The target was a putative dihydropteridine reductase from Flavobacteriaceae, possibly a single domain of the protein. Its site was made mostly of loops, with some helix and strand, and the binder was a helical miniprotein of 73 residues. A structure prediction model supplied all the structures and binding outcomes below, and none was measured.

Target sequence: MNKYIENLHWRYATKNFNPEKQVSKDDLETLLEAIRLSASSYGLQPYEVMVIEDPKVRAKLKPAAFGQPQITDSSCLLVFAFNTNVDEHYLEEFIKNNSETRNKPVEDFQDLKEMIQNSVLTFTEEAKHNWASRQVYIALGNLLSAAADLKIDVCPMEGFNSAEFDELLDLKSKNLKSVTLATVGYRSETDQLKDALKVRKSKEELFTRI

Starting binder: SEEEELEEFIEEIREEMEEIGVDPDFAAEAIRELAEQGFTVEELREMFELLLEFAGGDPEKFREALAKMVYNQ

Structure prediction before any mutation:
């Protein structure tokens, strides 16, 4: 079996973390880089990630995640939040970044700029938020795979009070809304889910060959 | 015993679920699942208090949040 697939079998949504075993700084930076290198529509990356290691901050957030212990027992809490300000100014900054990164004048990106103006920027606010949220989940998927490669446990979470997270982290002032969490750490040896069989659709159900 | 505490808690929650219009069997199964995952009755009680506050009497909001906590794979 391919090593990558073996690692995907190894990982699960770990809920019982060992608080005595911390993810190293180097490993955390590797996981953050995997997030940063994720594909997104046009490369827009219409999201930011709050990287929360401070135990005092996590203790304050835990009630807003309904008391789930992985919030505090993991090494690090990642809060994925989409940008609510994907507008003309956001687009200008995006084009500037393309220009600087590729070392080309901004005029070389006019076709890309117009494409985004005539698509994403024409969306309703609801459609824009849904579109941006979908980009977040590409980055979440990369995080899960990268962590599995390093034998680091990650629990992706949607069971939390996002409005309360936004308030506690002052995300509105940053033009952000939270959409999903990830807790990063190492499983407790007593965790009972590590041996549960994964339930997935059969290949015949999931894939249609044409 | 922990098993007796769990069953007493489940019965308390079943009564509350009927009051707000959530299927009591759904909530009972969720509690048993969380207990199997290692949550103590004290932790479960706090979780359910927070979920009830969040839902504000809306049964669908409660059910969706609880399911997202329990059935993540």
């Amino acid at each position: 079996m391919n090593k990558y697939i073996e690692n995907l079998h190894w990982r699960y949504a770990t809920k019982n973390f060992n608080p005595e075993k911390q993810v190293s700084k180097d490993d955390l930076e590797t996981l953050l880089e995997a997030i940063r290198l994720s594909a997104s529509s046009y490369g827009l990356q219409p999201y930011e990630v709050m990287v929360i290691e401070d135990p005092k901050v996590r203790a304050k957030l835990k009630p807003a995640a309904f008391g789930q212990p992985q919030i505090t027992d993991s090494s690090c809490l990642l809060v994925f939040a989409f940008n609510t300000n994907v507008d003309e100014h956001y687009l200008e900054e995006f084009i500037k970044n393309n220009s600087e990164t590729r070392n080309k004048p901004v005029e070389d990106f006019q076709d890309l700029k117009e494409m985004i103006q005539n698509s994403v920027l024409t969306f309703t606010e609801e459609a824009k938020h849904n579109w941006a949220s979908r980009q977040v989940y590409i980055a979440l998927g990369n995080l899960l795979s990268a962590a599995a490669d390093l034998k680091i446990d990650v629990c992706p979470m949607e069971g939390f009070n996002s409005a309360e997270f936004d308030e506690l982290l002052d995300l509105k002032s940053k033009n952000l809304k939270s959409v999903t969490l990830a807790t990063v750490g190492y499983r407790s040896e007593t965790d009972q889910l590590k041996d549960a069989l994964k339930v997935r659709k059969s290949k015949e159900e999931l894939f249609t060959r044409i | 015993s922990e098993e007796e505490e769990l069953e007493e808690f489940i019965e308390e929650i079943r009564e509350e679920m009927e009051e707000i219009g959530v299927d009591p069997d759904f909530a009972a199964e969720a509690i048993r699942e969380l207990a199997e995952q290692g949550f103590t009755v004290e932790e479960l009680r706090e979780m359910f208090e927070l979920l009830l506050e969040f839902a504000g009497g809306d049964p669908e909001k409660f059910r969706e949040a609880l399911a997202k906590m329990v059935y993540n794979q």

At the start, binder residues Leu50, Leu51, Phe54, Ala65 and Met69 surrounded the target's Phe66, and binder Phe39 rested on target Pro69. The backbones of binder Met69 and Val70 hydrogen-bonded to target Lys15, while in the binder's tail Asn72 bonded to the backbone of target Pro156, and Gln73 to target Val199 and Arg200. Each round was compared with the baseline, the best design up to that point.

Round 1 tested L51N+N72G, and predicted affinity was far lower. The model could no longer place the binder with confidence. Asparagine put a polar group where leucine had touched target Phe66, and glycine removed the side chain that had bonded to target Pro156. Either change could have been responsible.

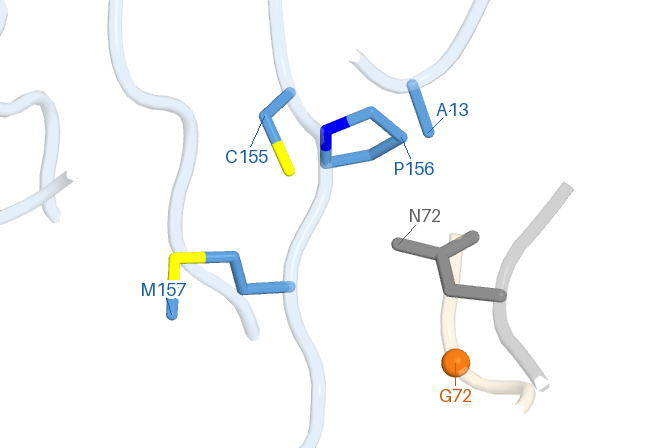
N72G near target Ala13, Cys155, Pro156 and Met157, with the old side chain in gray, the new in orange and target residues in blue. The close-ups each come from a single predicted structure, whose polar contacts are dashed; the text follows the consensus of the predictions, so the two can differ.

With M47Y+M69Y in round 2, the binder was much less likely to bind, by the model, and again had no reliable placement. Binder Met47 had only grazed the target, whereas Met69 had lain against target Phe66 and Gln68. Rigid tyrosine rings may not have fitted where flexible methionines did.

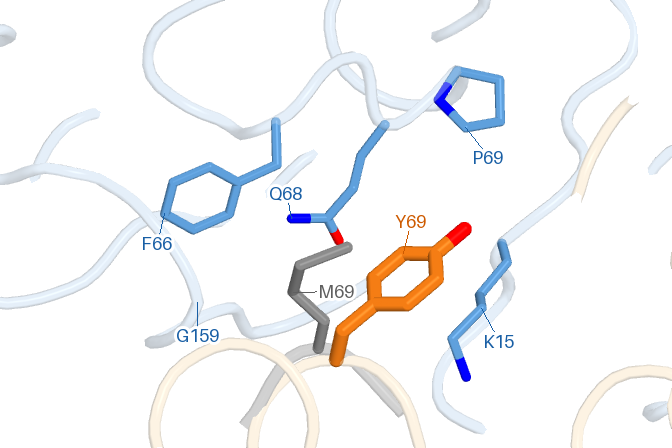
M69Y with target Lys15, Phe66, Gln68, Pro69 and Gly159.

In round 3, L51Y+Q73W was predicted to impair binding severely, and the binding mode became uncertain. Tyrosine added bulk at a position facing target Phe66, and tryptophan replaced the glutamine that had bonded to target Val199 and Arg200. Crowding at either place was plausible.

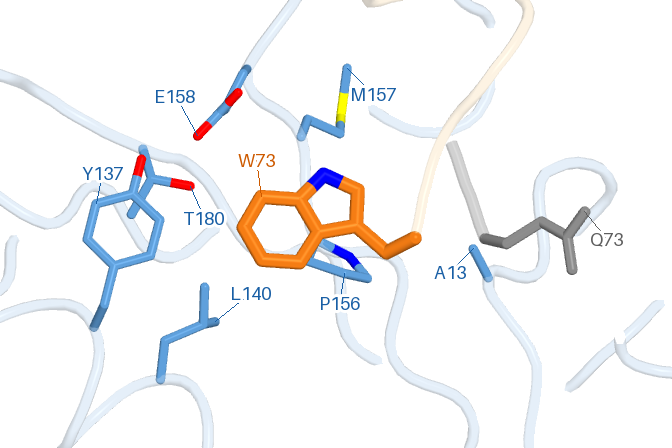
Q73W near target Ala13, Tyr137, Pro156 and Glu158.

Round 4 made L51I+F54T, and predicted binding was reduced. Both new residues still touched target Phe66, and Thr54 added a hydrogen bond to target Asn161, although binder Gln73 lost its bond to Arg200. The new bond may have been poor compensation for a large aromatic surface.

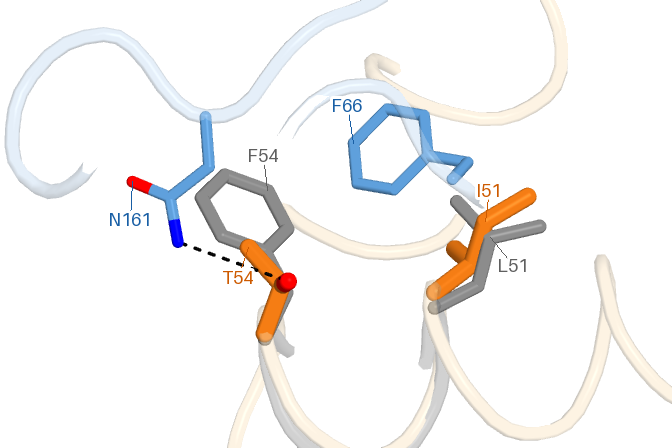
F54T and L51I beside target Phe66 and Asn161.

The modelled interaction got much weaker with A65R+N72S in round 5. Arg65 kept alanine's contact with target Phe66, reached Gly159 and bonded to the backbone of Phe160. However, the shorter Ser72 lost the bond to target Pro156, and the binder shifted position, perhaps pushed by the long arginine or loosened at its tail.

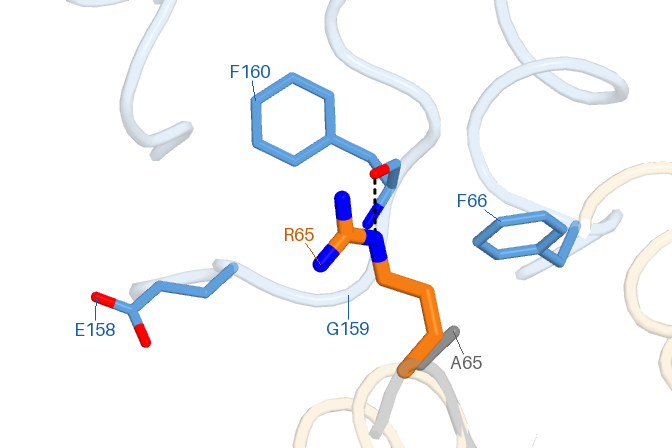
A65R with target Phe66, Glu158, Gly159 and Phe160.

Round 6, F39K+A65T, left predicted binding essentially unchanged. Lys39 met target Pro69 as phenylalanine had, presumably through its hydrocarbon stem, and the still compact Thr65 stayed against target Phe66. The starting design remained the baseline.

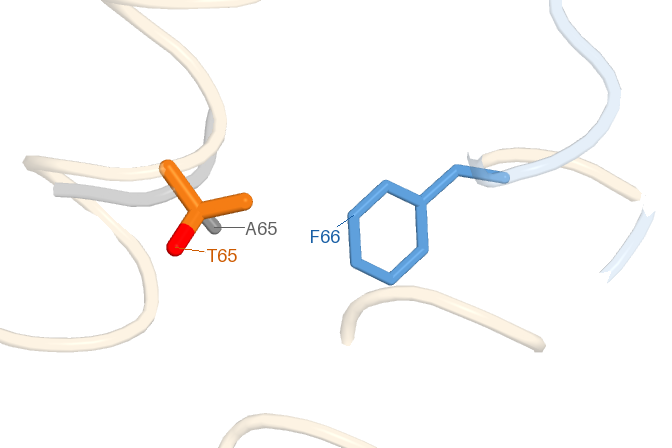
A65T beside target Phe66.

In round 7, F39L+M69I gave a higher predicted affinity and became the baseline. Leu39 preserved the contact with target Pro69. Ile69 kept methionine's contacts and also reached target Gly159, so its branched shape may have fitted better, though the two substitutions could not be credited separately. The gain came even though binder Gln37 lost its backbone bond to target Asn16, and Gln73 its bond to Arg200.

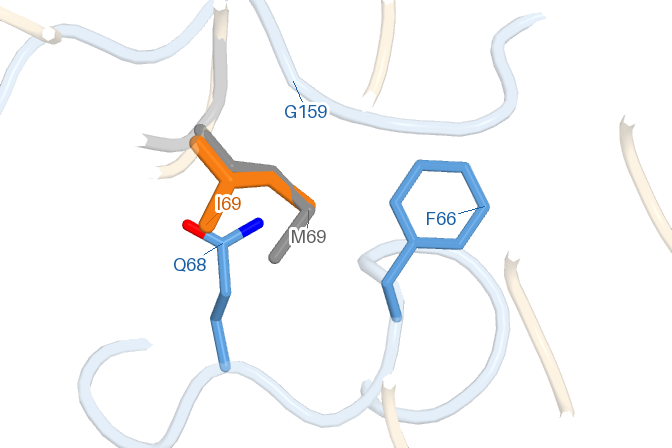
M69I among target Phe66, Gln68 and Gly159.

Round 8 introduced F54Y+I69V, with no appreciable change in predicted affinity, and was not carried forward. Tyr54 held a ring against target Phe66 and Asn161, as phenylalanine had. Val69, branched near the backbone like isoleucine, retained the same partners, including target Gly159.

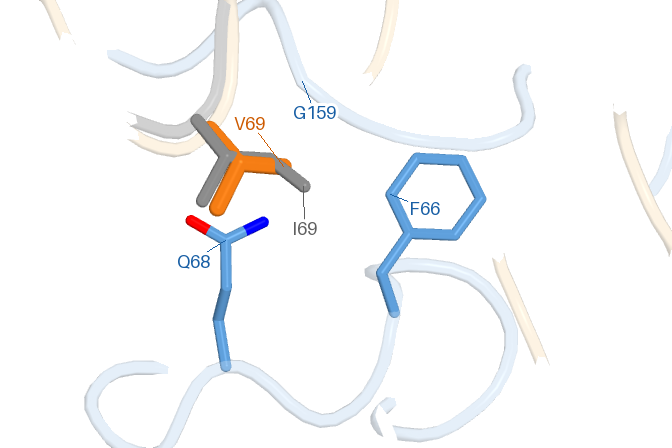
I69V among target Phe66, Gln68 and Gly159.

E36Q+I69L, in round 9, was predicted to impair binding. Binder residue 36 only brushed target Gln192 in either form. Leu69 kept target Phe66 and Gln68 but lost Gly159. Since leucine branches farther out than isoleucine or valine, this suggested that shape mattered here, although a cost from the lost glutamate charge could not be excluded.

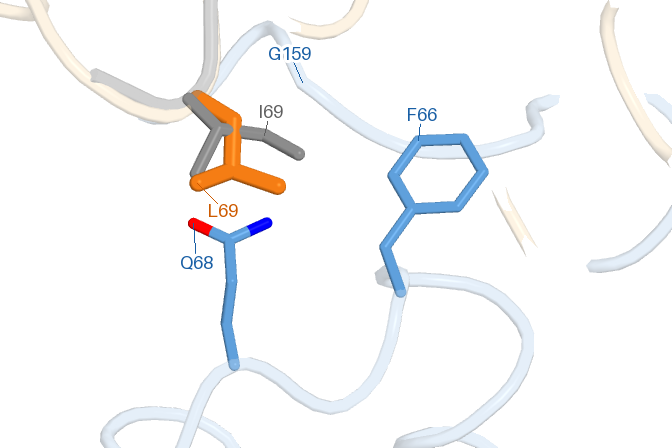
I69L with target Phe66, Gln68 and Gly159.

After L50G+N72F in round 10, predicted binding was about the same, and the baseline stood. Gly50 gave up leucine's contact with target Pro63 and most of that with Phe66. Phe72 traded asparagine's hydrogen bond for contact along target Pro156, Met157 and Glu158. Elsewhere, binder Gln37 met target Lys15 and binder Glu43 met Pro69, while Val70 lost its backbone bond. Gains and losses may have cancelled.

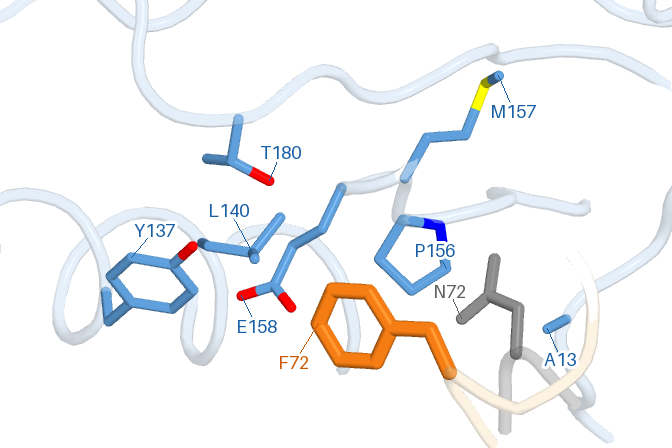
N72F near target Ala13, Pro156, Met157 and Glu158.

Round 11 tried E33M+V70D, which made the design less likely to bind, by the model. Binder residue 33 lost only a marginal contact with target Leu193, and Asp70 kept the backbone bond to target Lys15. These contacts did not explain the decline, though a charge in place of valine may have been costly so near the target.

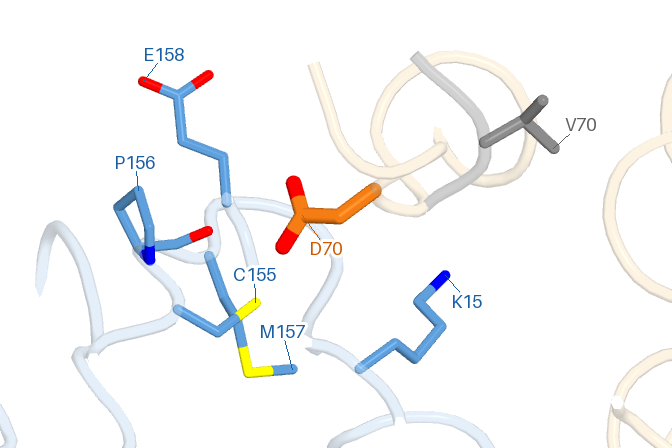
V70D near target Lys15, Pro156 and Glu158, with the old binder laid onto the new pose.

Predicted affinity was lower with L39I+F54M in round 12. Ile39 still touched target Pro69. Met54 stayed on target Phe66 but lost Asn161, and binder Val70 lost its bond to Lys15. A flexible chain probably covered this patch less well than a flat ring.

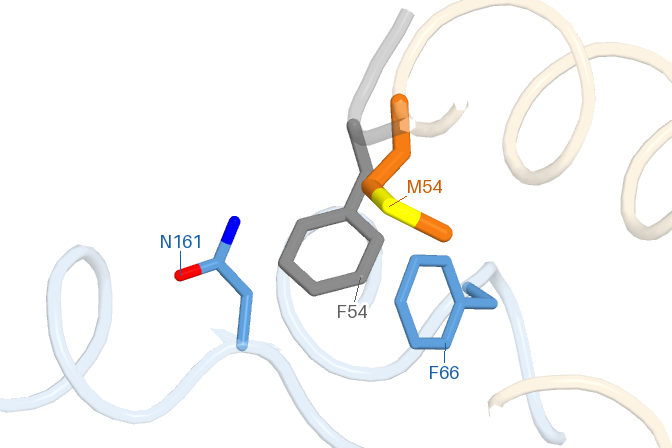
F54M with target Phe66 and Asn161.

In round 13, F54L+N72A sharply reduced predicted binding. Leu54 likewise kept target Phe66 and lost Asn161. Ala72 could not form the bond to target Pro156 and hardly reached it or Ala13. A new contact between binder Gln37 and target Lys15 apparently did not make up for the two smaller side chains.

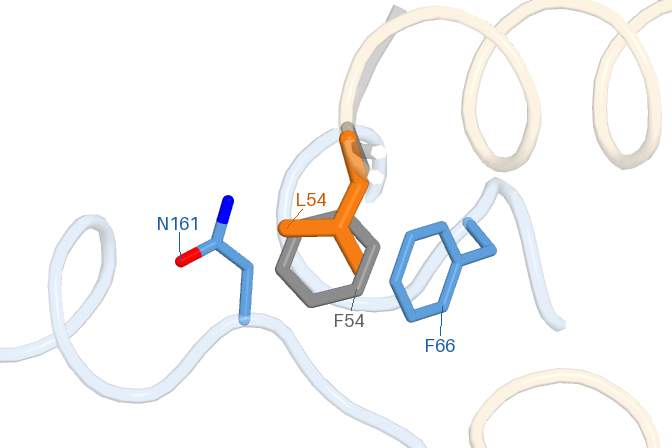
F54L with target Phe66 and Asn161.

Round 14 brought L39Y+E46N, and the modelled interaction got stronger, making this the new baseline. Tyr39 took over leucine's contact with target Pro69, and aromatic rings often stack well on proline. Asn46 lightly touched target Gly67, where glutamate had made no lasting contact, and binder Gln37 regained its backbone bond to Asn16. Either substitution could have contributed.

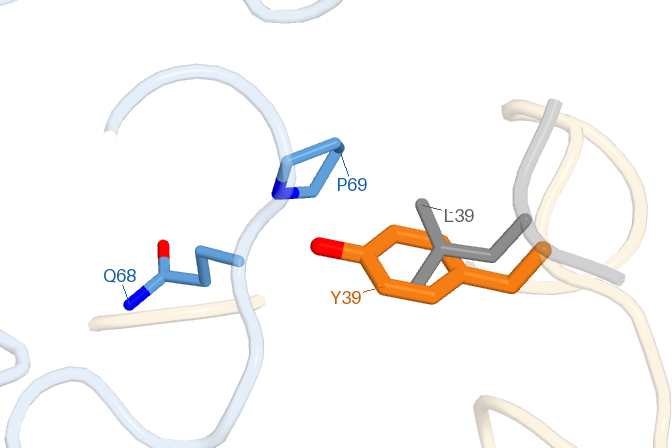
L39Y beside target Gln68 and Pro69.

With Y39F+F54Y in round 15, predicted binding was reduced. Phe39 still met target Pro69, and Tyr54 still met Phe66 and Asn161, so the contacts offered no explanation. Tyr54 had been tolerated alongside Val69 in round 8, which hinted, without proving it, that the hydroxyl of Tyr39 was useful.

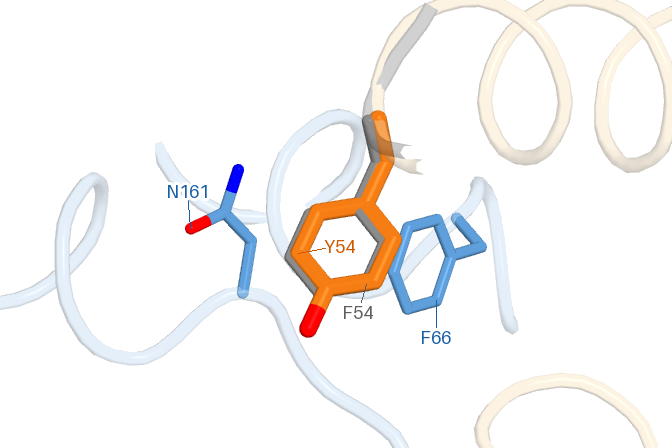
F54Y beside target Phe66 and Asn161.

Round 16 combined L51F+F54H, and predicted affinity fell steeply. Both residues still touched target Phe66, and His54 replaced phenylalanine's packing against Asn161 with a hydrogen bond, while binder Val70 lost its bond to Lys15. Extra bulk at 51 or a smaller, more polar ring at 54 may have disturbed the fit.

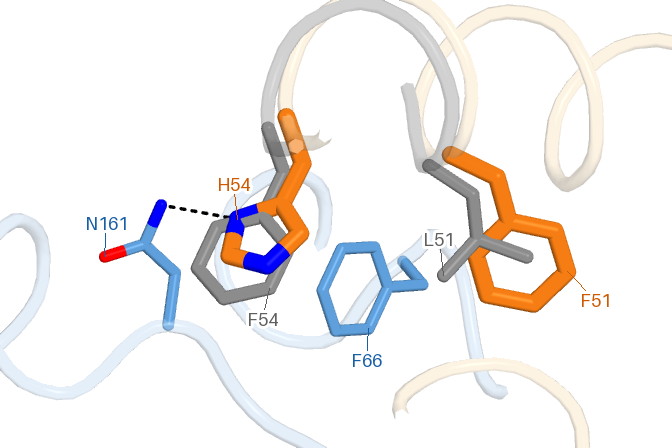
F54H and L51F beside target Phe66 and Asn161.

The best design overall came from round 14 and carried F39Y+E46N+M69I relative to the start. Its predicted affinity was far higher than the starting binder's, and its interface was modelled with confidence.

Final binder: SEEEELEEFIEEIREEMEEIGVDPDFAAEAIRELAEQGYTVEELRNMFELLLEFAGGDPEKFREALAKIVYNQ

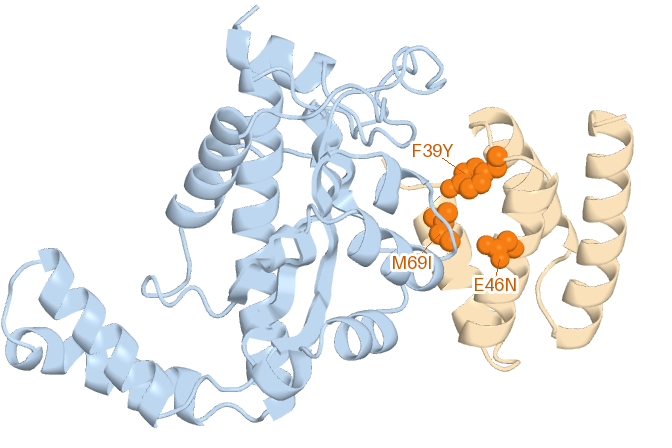
The whole final complex, with the target in pale blue, the binder in pale orange and side chains that differ from the start as orange spheres.

Because substitutions always came in pairs, each preference remained an inference. The predictions favored a hydrophobic cluster around target Phe66, formed by binder Leu50, Leu51, Phe54, Ala65 and Ile69. Every design that replaced Leu51 fared worse, whereas Leu50 could be lost when Phe72 came with the change. Position 54 did best with a large aromatic ring spanning target Phe66 and Asn161, and 65 with a small residue. Position 69 favored isoleucine or valine, though the Gly159 contact did not persist in the final model.

Around this cluster, the predictions favored binder Tyr39 on target Pro69, together with Asn46, and retained backbone bonds from binder residues 69 and 70 to target Lys15. Position 72 appeared to need a side chain that reached target Pro156, through asparagine's hydrogen bond or phenylalanine's packing. They argued against glycine, alanine or serine at 72, aromatic or polar residues at 51, threonine, histidine or aliphatic chains at 54, arginine at 65, leucine or tyrosine at 69, and aspartate at 70.